Designing a minibinder against a fungal neutral protease

Our target is the probable neutral protease 2 homolog ARB_00849 from Arthroderma benhamiae.

Here is its sequence: TNIDTSSCTQGQLDALEGALYNSAALAQAAAEAAPSNLNTVAEFFKSTSSSTVNTIVSRLQSVASESSYVDYGSTTYYCTDSMNGCSPGVLAYTLPDQNLIFNCPIYYSDLPALAQSCYEQDQATTTLHEMTHNSAVVSPFCDDLGYGYEDATSLSAAQAIQNADSYALFANGKLILHLHEKSGF

And here is our starting binder: MKGLSEEEYESIRIEISLFLQMFGQGAPKDEVKAKRLVMDMLEIIRDGGDPEEFEEKAREAREIVKDLPEDVRENLEEVLDFLEELAR

Modelled complex:
């Protein structure tokens, strides 16, 4: 990911670099976990076919690769809203065909770096979510059809595979479960 | 209903998504719900599904969009009109 550092205070830059590192770790762990956690794949994506599993793994690996290093890949990430896409409640937004991601003020003020509980929002999974909107990272790029556990797990298979938050929630639940062994959902 | 190939479905889905131009975490709930109903309708067309189910989704979507900001409402109504024509 290529960070436009001129858009960043030092604090914002530190937060975004941390989120990219954590996003890469979450996406990689989720990609590794998906083939052996088919009940969870079915819960979020409504299919356990090899085609579904391979698609999820490939997309999560692509997000992990894009997020792993600065000055790398196809994404340009802005710390602030230079395209006037933020409105009340919006954490971040993406221009899919241009591979541009922008954080909104509440990304920094309202989100922890990593959530303590499954399926709660944090900076890492918000960044992971936005990465799935970029056409150079995920093809075809994801849309926003449901946010949060209840709405995301109510989608059809066709909708879930193209829903950005479904990947973020899947990755968040798996990392937290891995780290705490006794934490379940 | 007719049915769509996977290629036709994906092409139309992407065109609708780009036409609506809403990509980011935290969009207003009713806008996301309306977009989800639009995608439900497209899936019913793809699968050659029940016209009554399609009409029920369309009615629900049009009720939601009445209360949305004018520019968002007009774009969603245009998509709904397109889907109803496609379903014929």
């Amino acid at each position: 990911t290529n960070i436009d550092t001129s858009s960043c205070t030092q604090g914002q830059l530190d937060a975004l670099e941390g989120a990219l590192y954590n996003s890469a770790a979450l996406a990689q762990a989720a990609a590794e976990a998906a083939p052996s956690n088919l009940n969870t794949v079915a819960e979020f994506f409504k299919s356990t076919s090899s085609s579904t599993v391979n698609t999820i793994v490939s997309r999560l690996q692509s997000v992990a690769s894009e997020s792993s290093y600065v000055d790398y890949g196809s994404t340009t990430y802005y710390c602030t809203d230079s395209m006037n896409g933020c409105s009340p409640g919006v954490l971040a937004y993406t221009l899919p065909d241009q591979n541009l991601i922008f954080n909104c003020p509440i990304y920094y003020s309202d989100l922890p770096a990593l959530a303590q509980s499954c399926y709660e929002q944090d900076q890492a999974t918000t960044t992971l979510h936005e990465m799935t909107h970029n056409s150079a990272v995920v093809s075809p790029f994801c849309d926003d059809l449901g946010y949060g556990y209840e709405d995301a797990t109510s989608l059809s298979a066709a909708q879930a595979i193209q829903n950005a938050d479904s990947y973020a929630l899947f990755a968040n639940g798996k990392l937290i479960l891995h780290l705490h062994e006794k934490s379940g959902f | 209903m007719k049915g769509l190939s996977e290629e036709e479905y994906e092409s139309i889905r992407i065109e609708i998504s780009l036409f609506l131009q809403m990509f980011g975490q935290g969009a207003p709930k009713d806008e996301v719900k309306a977009k989800r109903l639009v995608m439900d309708m497209l899936e019913i067309i793809r699968d050659g599904g029940d016209p009554e189910e399609f009409e029920e989704k369309a009615r629900e979507a049009r009720e939601i969009v009445k209360d949305l900001p004018e520019d968002v409402r007009e774009n969603l109504e245009e998509v709904l009109d397109f889907l109803e024509e496609l379903a014929r």

Every structure and every effect on binding that follows is predicted by computer rather than measured.

We begin with Gly26Arg, in a binder loop, where glycine only grazes the target's Pro88, Gly89, Val90 and Tyr147. Applied to this binder, the swap is predicted to be detrimental. Arginine rests against target Gly89 and Leu91 and hydrogen-bonds to Gln121, but binder Gln25 comes off target Tyr147, which may be the cost. The starting design remains our parent sequence, the best so far.

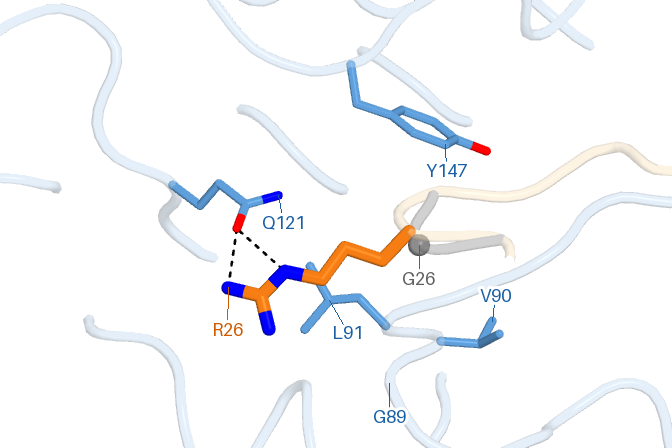
Gly26Arg, with the old residue in gray, the new in orange, and target residues including Gly89, Leu91 and Gln121 in blue. Each close-up shows one of several predicted models, with close polar atoms joined by dashes; the text follows the consensus of the predictions, so the two can differ.

The next candidate combines Ile14Glu, Gln21Ser, Gln25Lys and Gly26Arg. Ile14, in the first helix, lies against target Pro140 and Phe141. In the loop, Gln21 has no lasting contact, while Gln25 hydrogen-bonds to target Thr126 and Asp165. This variant seems, in prediction, to bind more strongly, and becomes the parent sequence. Lys25 forms a salt bridge with target Asp165, Arg26 leans on target Tyr147, Glu14 scarcely touches, and Ser21 stays free. The charge pairing may help, but no swap can claim the gain alone.

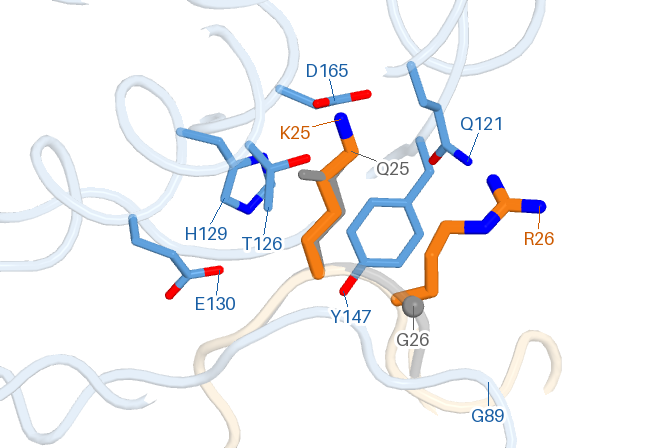
Gln25Lys and Gly26Arg among target residues including Thr126, Tyr147 and Asp165.

Now take Gly24Glu. This loop glycine's backbone hydrogen-bonds to target Asp144 and Tyr147. Predicted affinity probably sinks below the parent sequence's, so we keep glycine. Glutamate takes binder Phe23's place by target Thr94, Pro96 and His133, where the nearby Asp143 and Asp144 likely repel it.

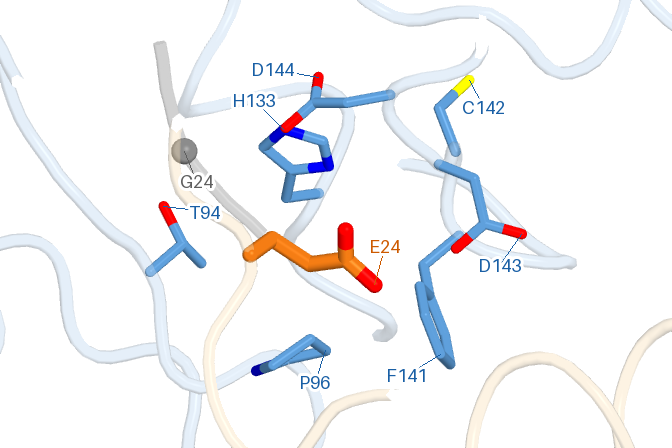
Gly24Glu beside target His133, Asp143 and Asp144.

What about Phe23Tyr, Gly24Ser and Arg26Glu together? Phe23 nestles against target Pro96, His133, Phe141 and Asp143, and the other two contact target Tyr147. The computed verdict is inconsequential, and the parent sequence stands. Tyr23 and Ser24 preserve the old contacts, which may explain the tie. Glu26 gains a hydrogen bond to target Gln121, while binder Lys35 loses its salt bridge.

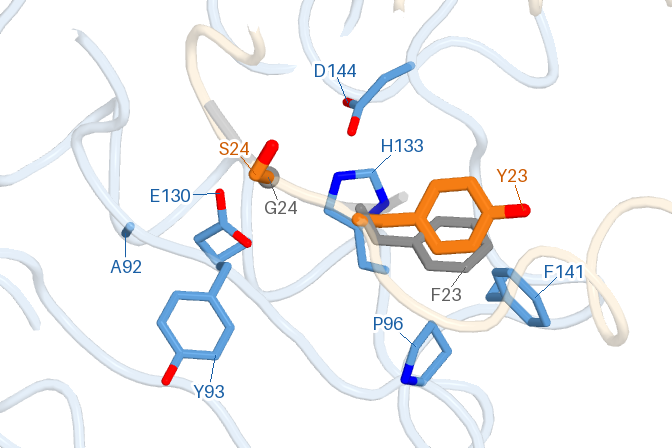
Phe23Tyr and Gly24Ser with target Tyr93, Pro96, His133 and Phe141.

In the first helix, Glu10Ile replaces a residue that just brushes target Pro140. This variant is expected to bind slightly more tightly, and we carry it forward. Isoleucine brushes the same proline, so the contacts leave this small gain unexplained.

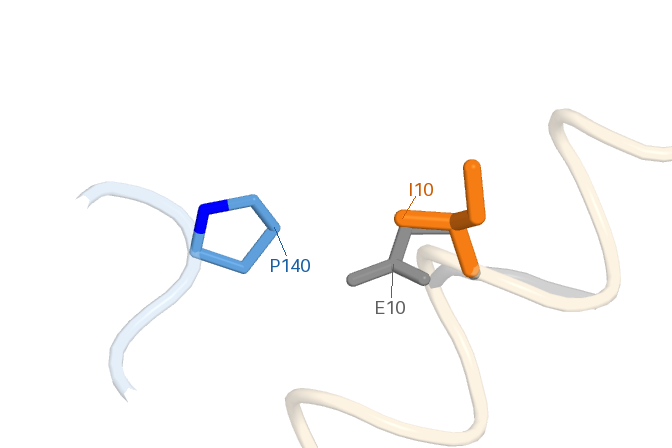
Glu10Ile near target Pro140.

Gly24His returns us to the glycine bonded to target Asp144 and Tyr147. Following this swap, the modelled complex is about equally stable, so glycine stays. Histidine takes over from binder Phe23, pairing backbones with target Thr94 and touching Pro96 and His133. One ring replacing another may be an even trade.

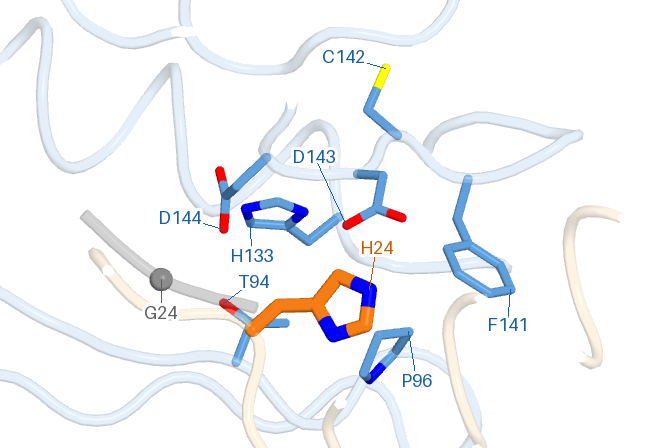
Gly24His with target Thr94, Pro96, His133 and Phe141.

Next come Ser17Asn, Leu18Gly, Ala27Gln and Arg36Glu. In the first helix, Ser17 hydrogen-bonds to target Asp143 and Leu18 touches target Phe141. The loop's Ala27 meets target Tyr147, and the second helix's Arg36 reaches target Ser154 and Leu155. These swaps are predicted to be severely detrimental, and we drop them. The binder cannot be placed reliably, so we have no contacts to interpret, though glycine could loosen the helix.

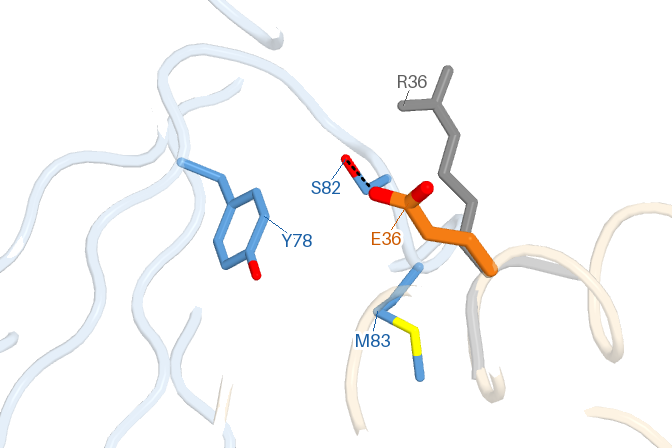
Arg36Glu near target Tyr78, Ser82 and Met83, with the old binder laid onto the new pose.

Another candidate joins the loop swaps Phe23Tyr and Gly24Ser to Lys35Leu in the second helix. Phe23 sits by target His133, Gly24 bonds to target Asp144, and Lys35 forms a salt bridge with target Asp143. The modelled variant seems to bind less strongly, and is set aside. The binder shifts, moving Tyr23 to target Tyr93 and Leu95 and leaving little Ser24 in the ring's place. Leucine touches the aspartate but cannot pair with its charge, which may contribute.

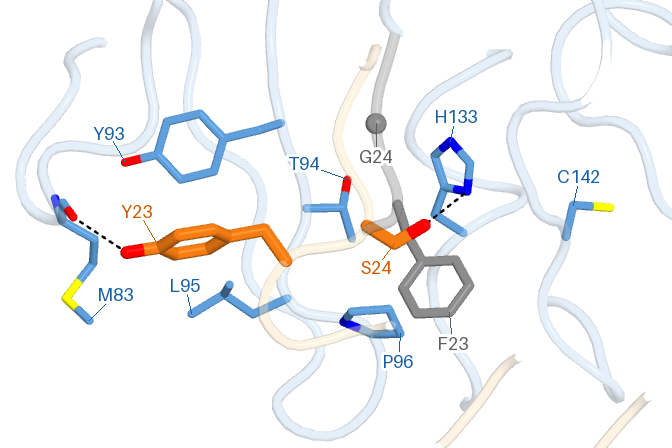
Phe23Tyr and Gly24Ser near target Tyr93, Leu95 and His133, with the old binder overlaid on the new pose.

Consider Tyr9Glu, in the first helix, where tyrosine rests on target Ala158. Predicted affinity probably falls far below the parent sequence's, so tyrosine stays. No dependable binding arrangement emerges. The ring may provide nonpolar contact, or support for the binder's fold, that glutamate cannot.

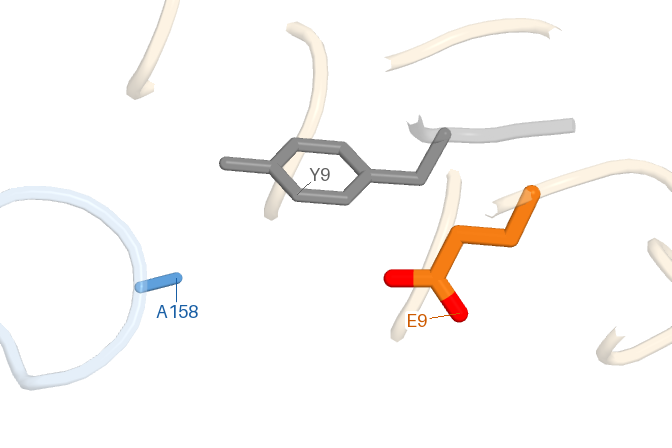
Tyr9Glu beside target Ala158.

Now we combine Gly24Glu, Arg26Asp and Val32Arg. All three old residues contact target Tyr147, and Val32, in the second helix, also touches target Leu145. The computed verdict is strongly detrimental, and we keep none. Arg32 gains a salt bridge to target Asp151, Glu24 meets target Val90, and Asp26 bonds to target Gln121, but binder Phe23 loses its backbone bond to target Thr94. The loop may be poorly seated, though we cannot single out a swap.

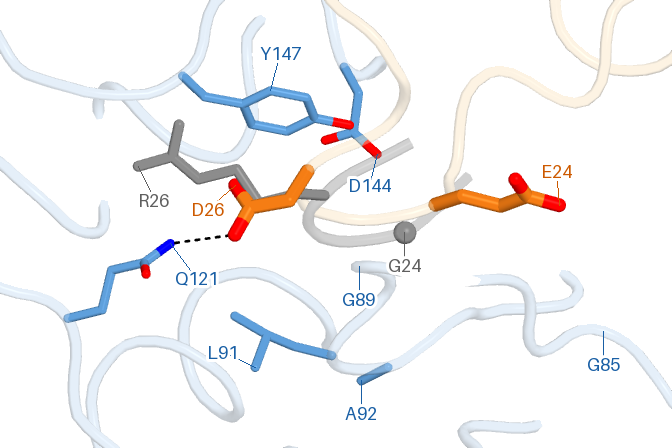
Gly24Glu and Arg26Asp with target Gln121, Asp144 and Tyr147.

Our next candidate carries Ile10Asn, Arg26Thr, Lys35Phe and Met39Ser. On the target, the old residues respectively graze Pro140, contact Gln121 and Tyr147, pair with Asp143, and lean on Leu145. It is expected to bind far less tightly, and the parent sequence stays. Its placement is too uncertain to read, but giving up both a salt bridge and a nonpolar contact is plausibly costly.

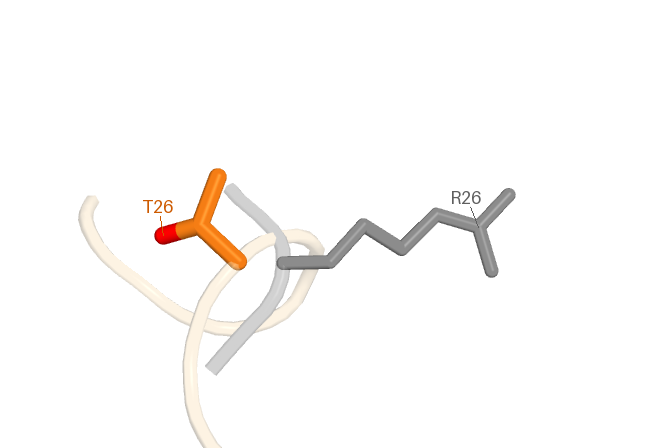
Arg26Thr, with the old binder laid onto the new pose and no target residue near enough to draw.

Then we have Ile10Glu, Gly24His and Asp40Glu. Ile10 skims target Pro140, Gly24 bonds to target Asp144 and Tyr147, and Asp40, in the second helix, hydrogen-bonds to target Gln159. Following these swaps, the predicted complex is more stable, giving us a new parent sequence. The binder shifts, with Glu10 settling on target Pro140, His24 taking the site by target His133, and Glu40 retaining the glutamine bond. Binder Arg13 and Glu14 now hydrogen-bond to the backbone of target Phe141. Histidine alone was neutral, and Glu10 was slightly disfavored earlier, so the gain may come from Glu40's longer reach or from the combination.

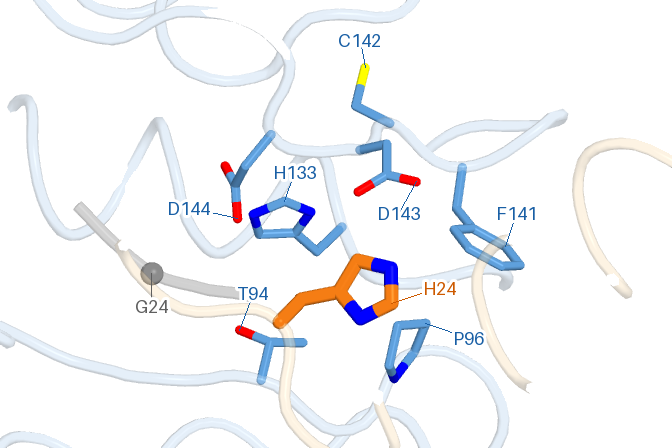
Gly24His with target Thr94, Pro96, His133 and Phe141, the old binder overlaid on the new pose.

From here we try Glu10Tyr, Arg13Leu and His24Trp. Glu10 touches target Pro140, Arg13 hydrogen-bonds from the first helix to target Phe141 and Gln162, and His24 lies against target His133. The set is predicted to be highly detrimental, and we leave it behind. Tyr10 and Trp24 retain their predecessors' contacts, while Leu13 makes no lasting ones. That points toward the missing arginine, without isolating it.

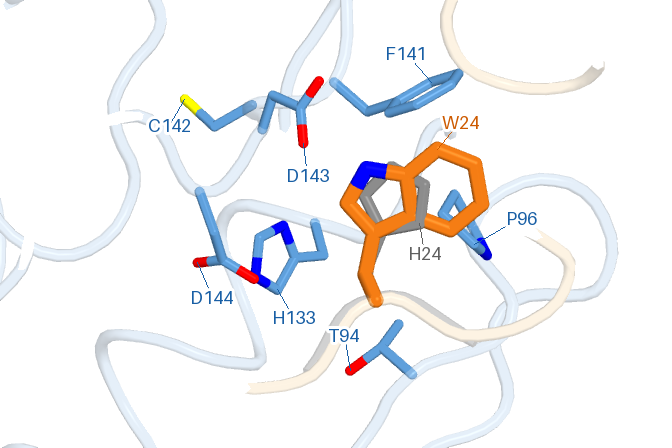
His24Trp with target Pro96, His133, Phe141 and Asp143.

Take Leu4Ile, Glu14Ser, Leu18Gly and Arg36Ser. Leu4, in a loop, has no steady partner. Glu14 and Leu18 both touch target Phe141, and Arg36 holds target Leu145. In prediction, this variant seems to bind much less strongly, so it is discarded. Ile4 stays free and Ser36 reaches target Leu145 and Gln159, but Ser14 hardly touches and Gly18 loses contact. Trimming the first helix's binding face is a likely cause.

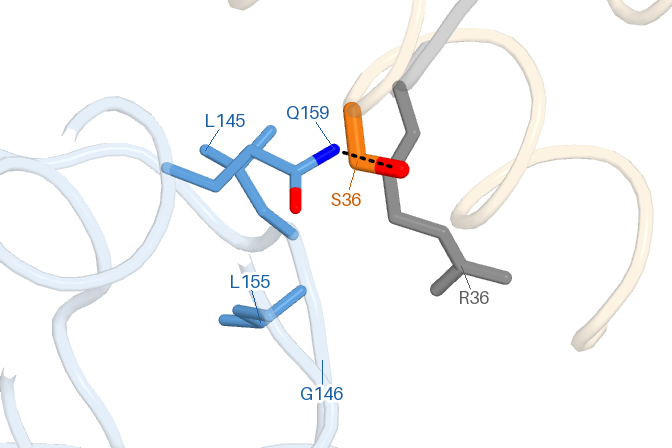
Arg36Ser with target Leu145, Leu155 and Gln159.

Now consider Glu10Leu, Arg36Leu and Glu40Asn, replacing residues that contact target Pro140, Leu145 and Gln159, respectively. Computed affinity probably drops far below that of the parent sequence, which we keep. Asn40 retains its hydrogen bond, Leu36 moves to target Leu155, and Leu10 loses touch. The binder shifts, and its Arg13 gives up the bonds to target Phe141 and Gln162, which may explain the loss.

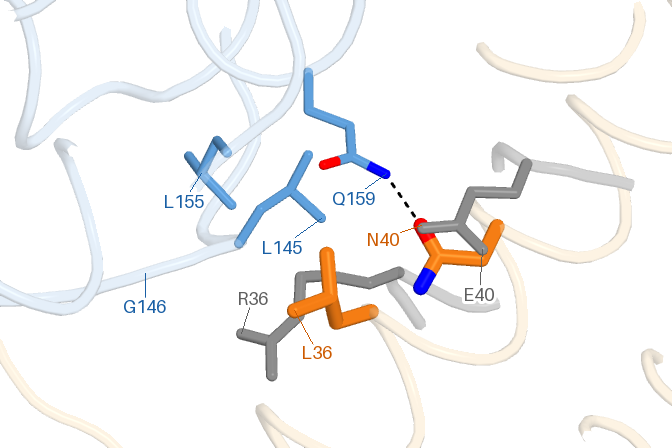
Arg36Leu and Glu40Asn with target Leu145, Leu155 and Gln159.

Our best design is therefore the candidate that brought in Ile10Glu, Gly24His and Asp40Glu. It differs from the start by Ile14Glu, Gln21Ser, Gly24His, Gln25Lys, Gly26Arg and Asp40Glu, and is predicted to bind far better, with a confidently modelled interface.

Here is its sequence: MKGLSEEEYESIREEISLFLSMFHKRAPKDEVKAKRLVMEMLEIIRDGGDPEEFEEKAREAREIVKDLPEDVRENLEEVLDFLEELAR

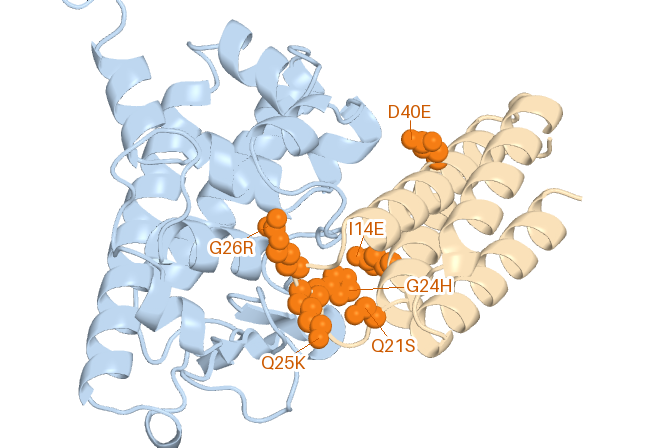
The final complex, with the target in pale blue, the binder in pale orange, and side chains that differ from the start as orange spheres.

So what does this target want? In the binder's first helix, the predictions favor Arg13 and Glu14 hydrogen-bonding to the backbone of target Phe141, with nonpolar Leu18 alongside. In the loop, they favor a ring against target Pro96 and His133, here His24, whose backbone pairs with target Thr94. Binder Phe23 then covers target Tyr93 and Leu95, while the backbone of binder residues 25 to 27 holds target Tyr147. Lys25's earlier salt bridge is absent from this arrangement. In the second helix, they favor Val32, Arg36 and Met39 around target Leu145, positive Lys35 opposite target Asp143, and a hydrogen-bonding residue 40 facing target Gln159.

The predictions argue against glutamate at binder positions 9 and 24. With less certainty, because the swaps came in groups, they also discourage glycine at binder position 18 and giving up Arg13, Lys35 or Arg36.